The target is the bacterial toxin HigB-2.

Target sequence: MKSIFVESTIFEKYRESYLTDDEFSLFQAELMSDPKKGEVIQGTGGLRKIRVAGKDKGKRGGSRVIYYFLDDLQRFYLLTIYSKNEMSDLTADQKKQLKAFMEAWRNEQS

Starting binder: MTLKEKAKKEFDEEVKRLGSAEKYAKENGLSALDILSYYLLAVIEGKDYRKYTFEELYKKYKYKEK

Modelled complex:
């Protein structure tokens, strides 16, 4: 089954700083084989976080990708990529706002 | 103010914030996915998204290098 990857402009801009083209291709293959492998970020309306082995070598010290998988269309929306040391803890309010944006955005994809 | 009234006020403010972001994105050739991604990036960096408009976040991140 063919899957479609849609990159946000931020993901597209930052991706090469974190992953080689080969590493990105492996990541895409991993997602296509198991679309829901990324852990759901509770309270965000279905955003998922997945650890990706990249230029930092190994998943523990590597990159994270935030994505959404739209099951009905078999599409991956790649929102952003970041390193372990860049992320702050998400507050309940931040999760609530992300959920509101996700729901509005998802309704537009129907 | 009751909890119900506070919740409605917060909801209305979020709807207005989203509407303003959508207007700015449309004027600049950006999609709703971009809005989500810019707010997500701000949240990841520990910023209080309520202190920023989407325009401010867009200008902040579109020239930033990683």
């Amino acid at each position: 089954m063919k899957s479609i990857f849609v990159e946000s402009t931020i993901f597209e801009k930052y991706r090469e700083s974190y992953l080689t083209d080969d590493e990105f291709s492996l990541f895409q293959a991993e997602l296509m084989s198991d679309p829901k492998k990324g852990e759901v970020i509770q309270g965000t309306g279905g955003l998922r976080k997945i650890r990706v082995a990249g230029k930092d070598k190994g998943k523990r010290g590597g990159s994270r990708v935030i994505y959404y998988f739209l099951d009905d269309l078999q599409r991956f929306y790649l929102l952003t990529i970041y390193s372990k040391n860049e992320m702050s803890d998400l507050t309940a309010d931040q999760k609530k706002q992300l959920k509101a944006f996700m729901e509005a955005w998802r309704n537009e994809q129907s | 103010m009751t909890l119900k009234e506070k919740a409605k006020k917060e909801f209305d403010e979020e709807v207005k914030r989203l509407g303003s972001a959508e207007k700015y994105a449309k004027e600049n050739g950006l999609s709703a996915l971009d809005i989500l991604s810019y707010y997500l990036l701000a949240v990841i960096e520990g910023k209080d998204y309520r202190k920023y408009t989407f325009e401010e976040l867009y200008k902040k991140y579109k020239y930033k290098e990683k």

All structures and binding outcomes described here come from computation, and none has been measured.

Step 1 makes the binder changes E22R and D34P, and computed binding goes down. E22, in the first helix, lies near the like-charged target E108, so arginine looks reasonable there. D34, in the second helix, hydrogen bonds to target T9 and its backbone. Proline cannot make the same bonds and may distort the helix, but the variant has no reliable pose and the two effects cannot be separated. The starting design remains the running best.

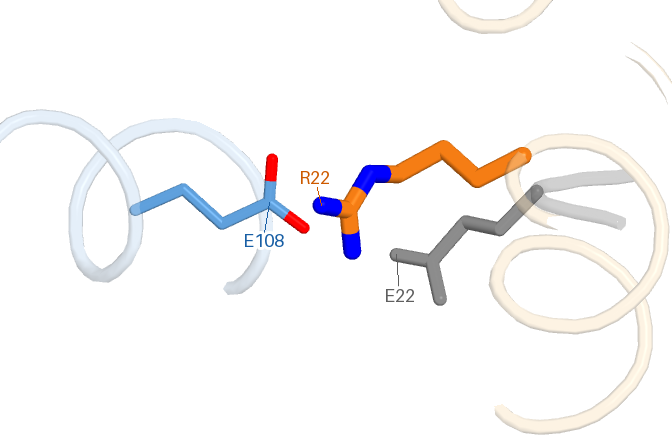
E22R beside target E108, with the variant laid onto the earlier pose, the old side chain gray, the new one orange and the target blue. The close-ups each come from a single predicted structure, whose polar contacts are dashed; only those that persist from model to model count as bonds in the text.

Step 2, F11Y with L33V, brings a large predicted gain. Binder F11 had no steady target contact, whereas tyrosine packs on target E103 and A104 and hydrogen bonds to N107, a bond its added hydroxyl is suited to make. In the second helix, the smaller V33 keeps target V6, S8 and Y77 but lets go of L79 and W105. Target W105 now meets binder L18 and the backbone of binder A32, and L18 also reaches target A104. Either change could be responsible, and both enter the running best.

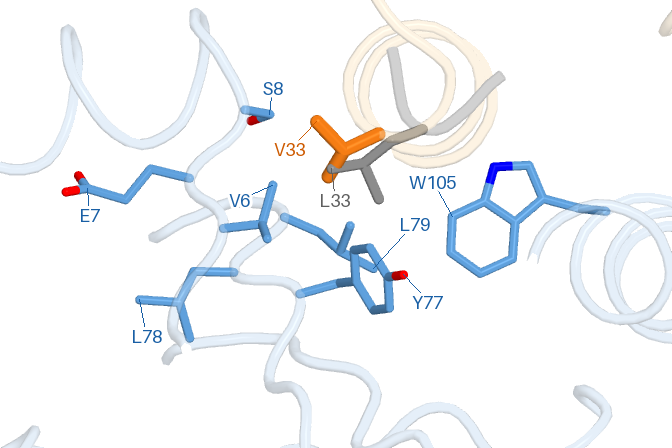
L33V among target V6, S8, Y77, L79 and W105.

Step 3 combines V33I, L36Y and G46Q and is predicted to be very harmful. Binder L36 lies against a hydrophobic patch of target L79, F101, M102 and W105, where tyrosine would add bulk and a polar group. I33 adds size next to target V6, S8 and Y77, while loop residue G46 had only grazed target Q94. Crowding is plausible, though no dependable pose is available to show it.

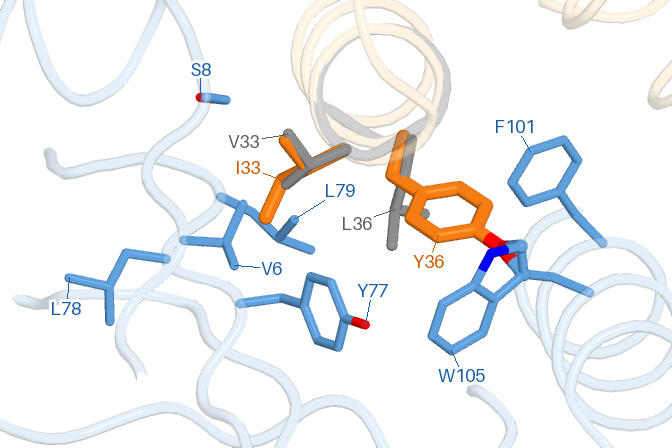
V33I and L36Y with target V6, S8, Y77, L79, F101 and W105.

With E22P alone in step 4, the binder is predicted to bind much more weakly. The like-charge pairing with target E108 disappears, and proline hardly reaches that residue. Binder L18 also loses target A104 and W105, suggesting that proline disturbs the first helix at a cost greater than any relief of repulsion.

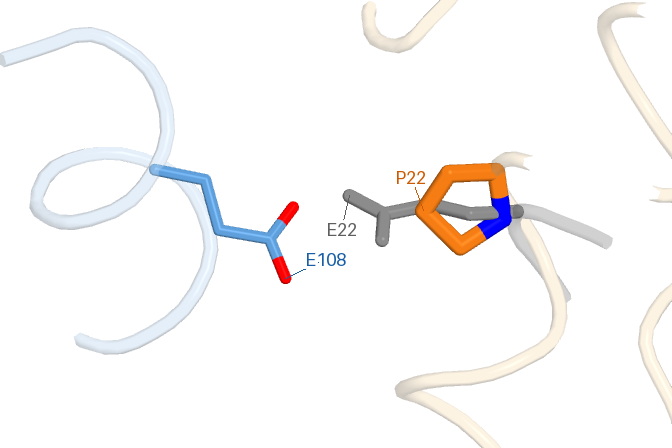
E22P near target E108.

Step 5 tries I35F, and computed binding falls sharply. Both side chains pack on target F101 from the second helix, so the ring finds no new partner. Farther away, binder K62 loses its backbone hydrogen bond to target K13. The extra bulk may shift the binder, but the local contacts do not explain the drop.

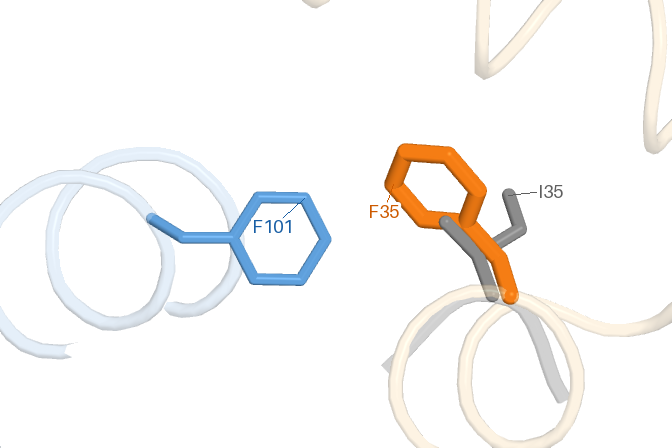
I35F against target F101.

L18V and L36F together give a large predicted loss in step 6. Each keeps its target partners: F101, A104 and W105 for V18, and L79, F101, M102 and W105 for F36. However, binder Y11 loses target A104 and its bond to N107, and binder A32 loses its backbone bond to target W105. Reshaping these side chains may alter how the binder rests on this target helix.

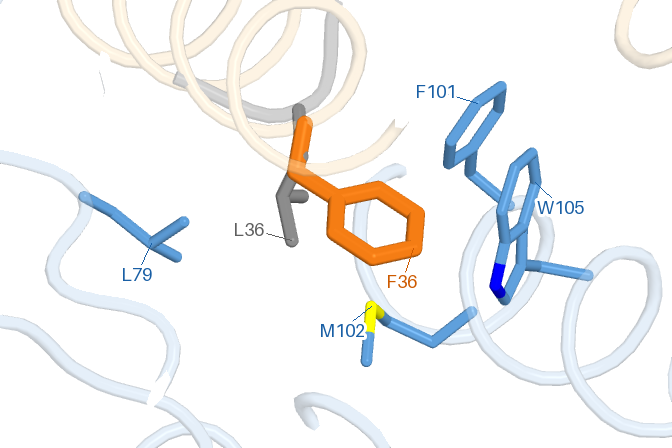
L36F with target L79, F101, M102 and W105.

Step 7 introduces E45S, R50H and K62E, which are predicted to be strongly harmful. Binder R50, in a loop, had a salt bridge with target D93 and a hydrogen bond to Q97, and the shorter, mostly neutral histidine is unlikely to replace both. Binder K62 bonded to target K13 through backbone, and E45 had no steady contact. The variant's pose is uncertain, so the lost salt bridge is only a candidate cause.

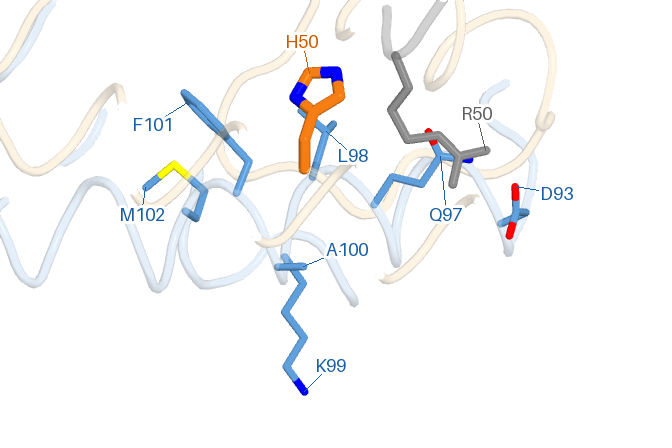
R50H near target D93 and Q97, with the variant laid onto the earlier pose.

In step 8, Y11M, L36F and K64M send computed binding far down. Binder M11 retains target A104 but gives up E103 and the hydrogen bond to N107. F36 no longer touches target M102, and binder L18 loses target A104. In the tail, M64 makes a backbone bond to target K13, which lysine had only brushed. The thinner contact with the target's last helix may outweigh that addition.

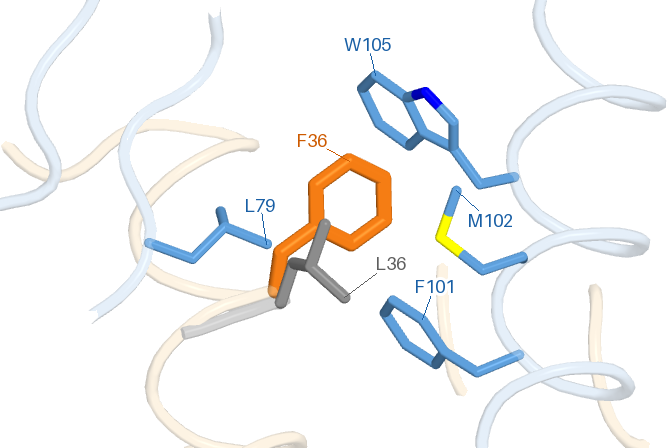
L36F beside target L79, F101, M102 and W105.

Step 9 changes the tail with K64L and E65G, a predicted loss. These binder positions only skim target K13 or Y14, before and after. The clearer difference is next door, where binder K66 stops packing on target Y14 and Y18. A more flexible, glycine-containing tail may hold its last residue less well.

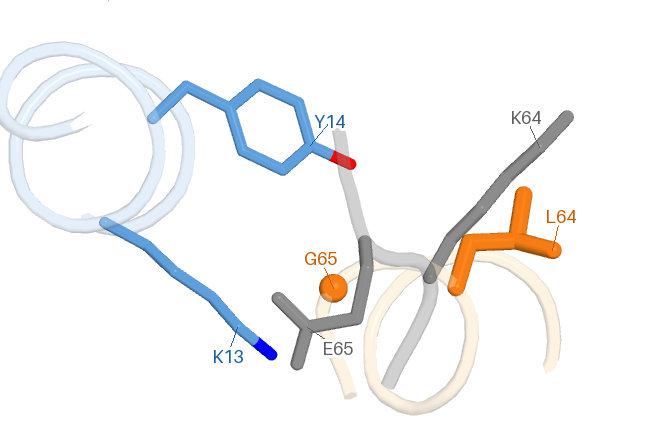
K64L and E65G near target K13 and Y14.

Step 10 tests L36F by itself, and it is predicted to be harmful. Phenylalanine keeps target L79, F101, M102 and W105 and even adds L47, so the list of contacts does not account for the result. Leucine's shape probably fits this patch better. The loss is smaller than in steps 6 and 8, which suggests that the accompanying changes there also had a cost.

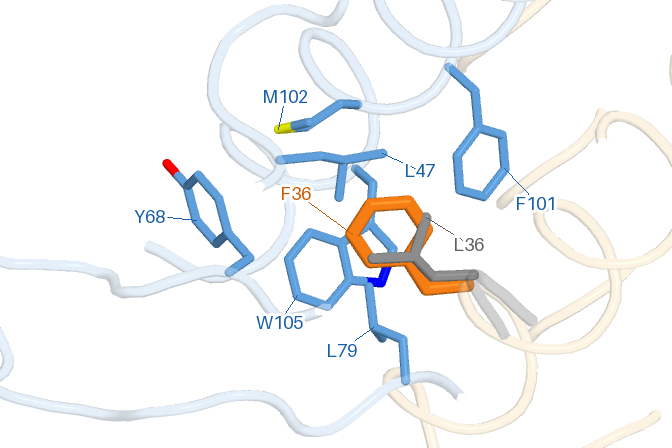
L36F among target L47, Y68, L79, F101, M102 and W105.

After K66R in step 11, the binder is predicted to bind more tightly. Lysine at the binder's last position packed on target Y14 and Y18 and formed a salt bridge with E86. Arginine keeps both tyrosines and packs on E86, though the salt bridge is not seen in this model. Its broad, flat guanidinium group may suit this aromatic and acidic site. K66R joins F11Y and L33V in the running best.

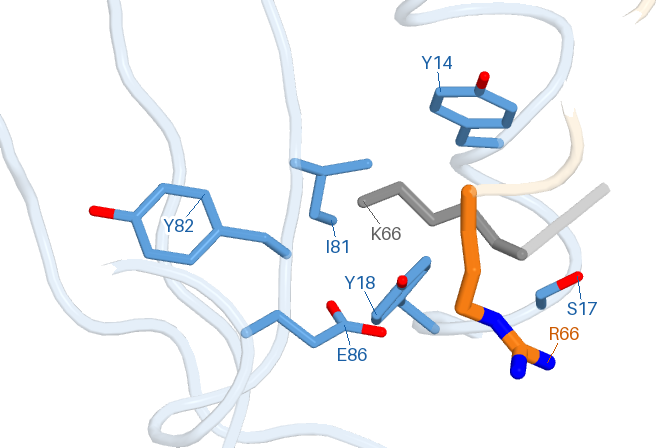
K66R with target Y14, Y18 and E86.

Step 12 pairs V33L with Y49L, and computed binding drops steeply. Restoring leucine at binder position 33 trades target V6 and E7 for L79. In the loop, L49 keeps target Q97 but loses the tyrosine's packing on F101. Binder F40's position, still leucine here, picks up target T80, but other binder contacts disappear: Y11 with target A104, A32 with W105 and V43 with Q97. The outcome fits a preference for valine at 33, an aromatic ring at 49, or both.

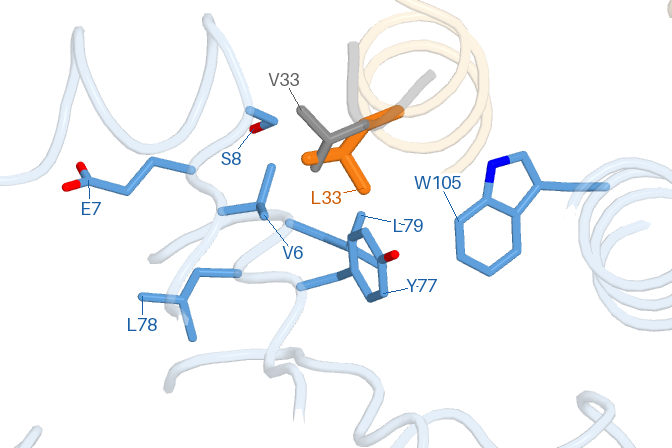
V33L among target V6, E7, S8, Y77 and L79.

E10L, in step 13, is a large predicted loss. Neither side chain at this first-helix position touches the target steadily. Binder I35 gains target F101 and binder V33 loses target E7, but these small shifts leave the outcome unexplained.

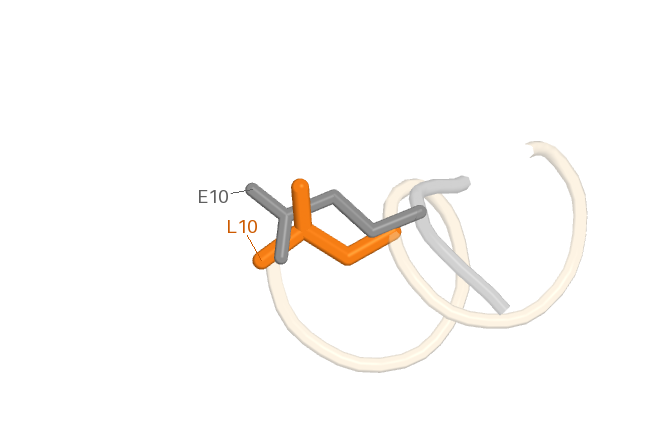
E10L, with no target residue close enough to be drawn.

Step 14 makes Y38W, Y39K and G46A, and the result is predicted to bind far more weakly. Binder Y38 packed on target I10, Y39 packed on target F101, and G46 lay at the fringe of target Q94. Lysine puts a charge beside a hydrophobic ring, tryptophan needs more room, and alanine restricts the loop. Any of these could matter, as no convincing pose emerges.

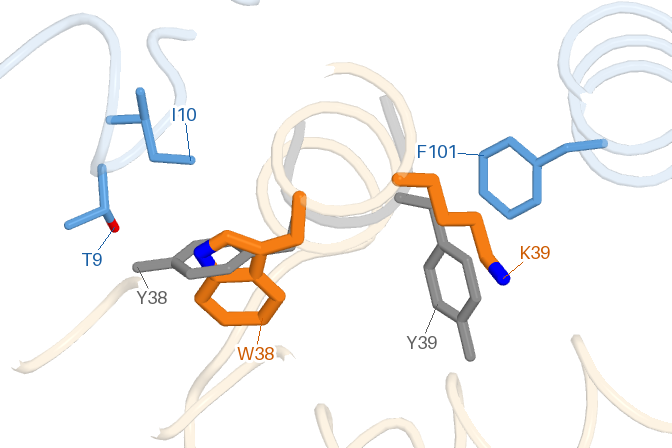
Y38W and Y39K with target T9, I10 and F101.

Step 15, V43M, is predicted to be very harmful. Binder V43, late in the second helix, packed on target Q94, Q97 and L98 and had a backbone bond to Q94. Methionine loses that bond and Q97. Binder E14 and I35 gain contacts around target F101, but binder A32 loses its bond to target W105, L36 its packing there, and V33 its touch on target E7. The longer side chain seems to nudge the whole helix.

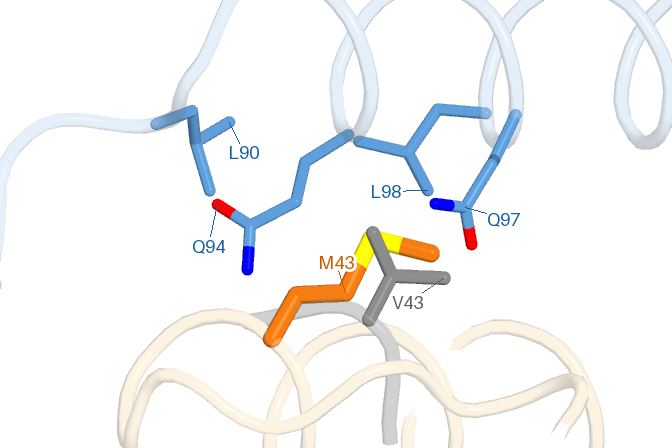
V43M beside target L90, Q94, Q97 and L98.

With Y39I, L40F and K64H in step 16, computed binding goes up. Binder I39 keeps the packing on target F101. L40 touched target I66, L79 and L98, and phenylalanine extends this to L47, T80 and M87, apparently filling a roomy, mostly hydrophobic pocket. H64 adds a backbone bond to target Y14 alongside the one to K13. Elsewhere, binder I35 gains target F101 and I44 gains L90, while binder V33 loses target E7 and R66 its packing on Y18. F40 is an appealing explanation but is not tested alone. All three changes pass into the running best.

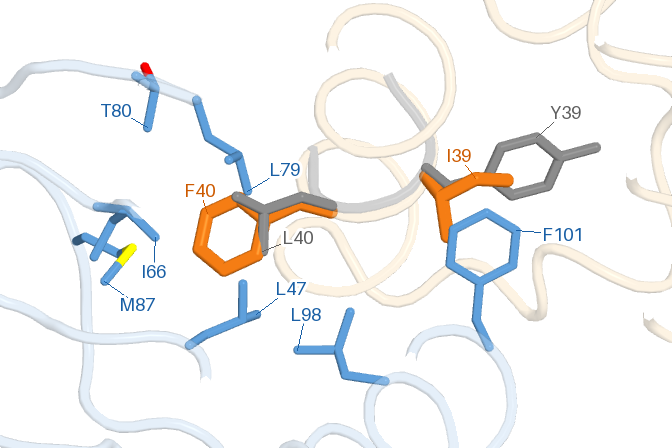
L40F and Y39I with target L47, I66, L79, T80, M87, L98 and F101.

Step 17 tries S37A and L41M, which are predicted to be harmless but no improvement. Binder A37 still packs on target L79 but lacks serine's hydrogen bonds to target S8 and the L79 backbone. M41 packs on target I10 as leucine did. Those bonds may add little, or alanine's helix preference or the methionine may compensate. The running best keeps S37 and L41.

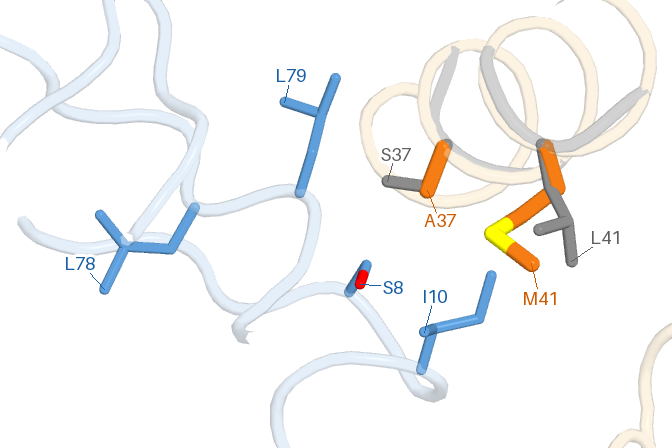
S37A and L41M near target S8, I10 and L79.

K6E leaves computed binding about level in step 18. This first-helix position has no steady target contact with either charge, which is consistent with its tolerance. The change is not carried forward.

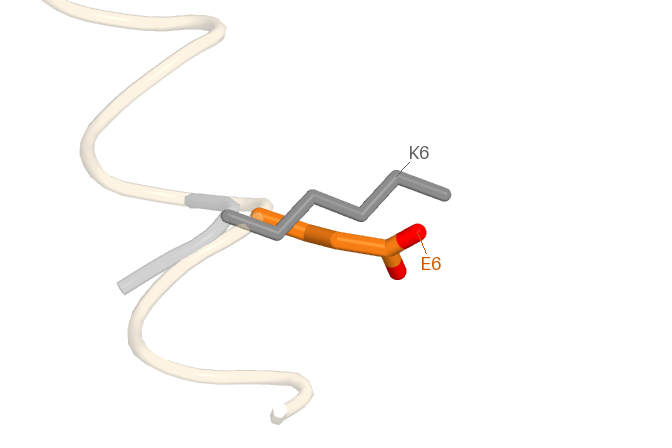
K6E, with no target residue near enough to be shown.

Step 19 returns to V43M, now alongside binder F40, and it is a predicted loss. This time methionine keeps valine's contacts with target Q94, Q97 and L98. Binder E14 gains target A100 and F101, and Y49 bonds to the backbone of target Q97. Yet binder F40 loses target L98, and A32 stops packing on target W105. As in step 15, the longer side chain appears to displace contacts elsewhere along the helix.

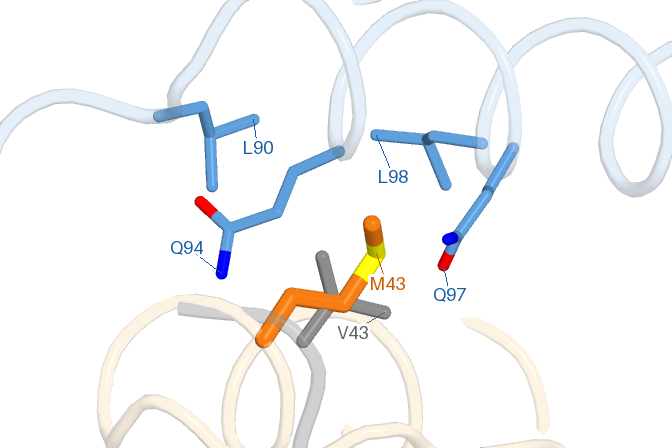
V43M with target L90, Q94, Q97 and L98.

The best design overall is the one from step 16, carrying F11Y, L33V, Y39I, L40F, K64H and K66R. It is predicted to bind much more tightly than the start, and its modelled interface is confident.

Final binder: MTLKEKAKKEYDEEVKRLGSAEKYAKENGLSAVDILSYIFLAVIEGKDYRKYTFEELYKKYKYHER

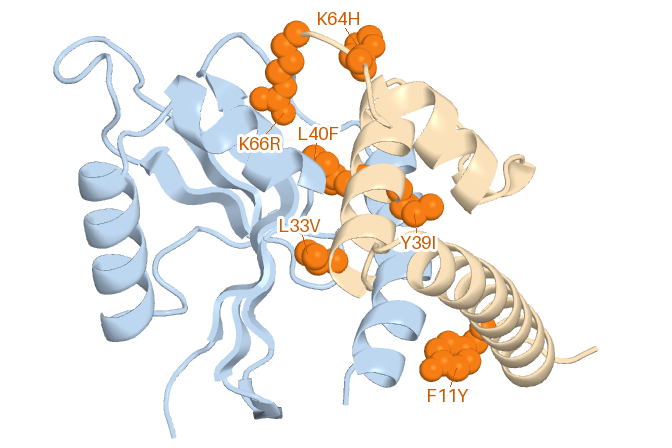
The final complex, with the target pale blue, the binder pale orange and side chains that differ from the start as orange spheres.

Against HigB-2, the predictions favor a binder whose second helix lays closely fitted hydrophobic side chains across the target's strands and last helix. Leucine is preferred at binder 36, against target L79, F101, M102 and W105, as are isoleucine at 35 beside F101 and valine at 43 beside Q94, Q97 and L98. As parts of successful combinations, the predictions also favor valine at 33, isoleucine at 39 and phenylalanine at 40, in the pocket around target I66, L79, M87 and L98.

Around this core, the favored binder has tyrosine at 11 to bond with target N107 and leucine at 18 against target F101 and W105. It keeps binder D34 bonded to target T9 and binder Y49 on target Q97 and F101. Its tail makes backbone bonds to target K13 and Y14 and ends in arginine, which in the final model packs on target Y14, hydrogen bonds to Y18, T80 and the I81 backbone, and forms a salt bridge with E86. Binder position 6 tolerates a charge reversal, and 37 and 41 tolerate a conservative pair of changes.

The predictions disfavor phenylalanine at binder 35 or 36, methionine at 43, proline at 22 and leucine at 10, even though that last position lies off the interface. Added bulk appears worthwhile only where the target has room and the neighboring contacts survive.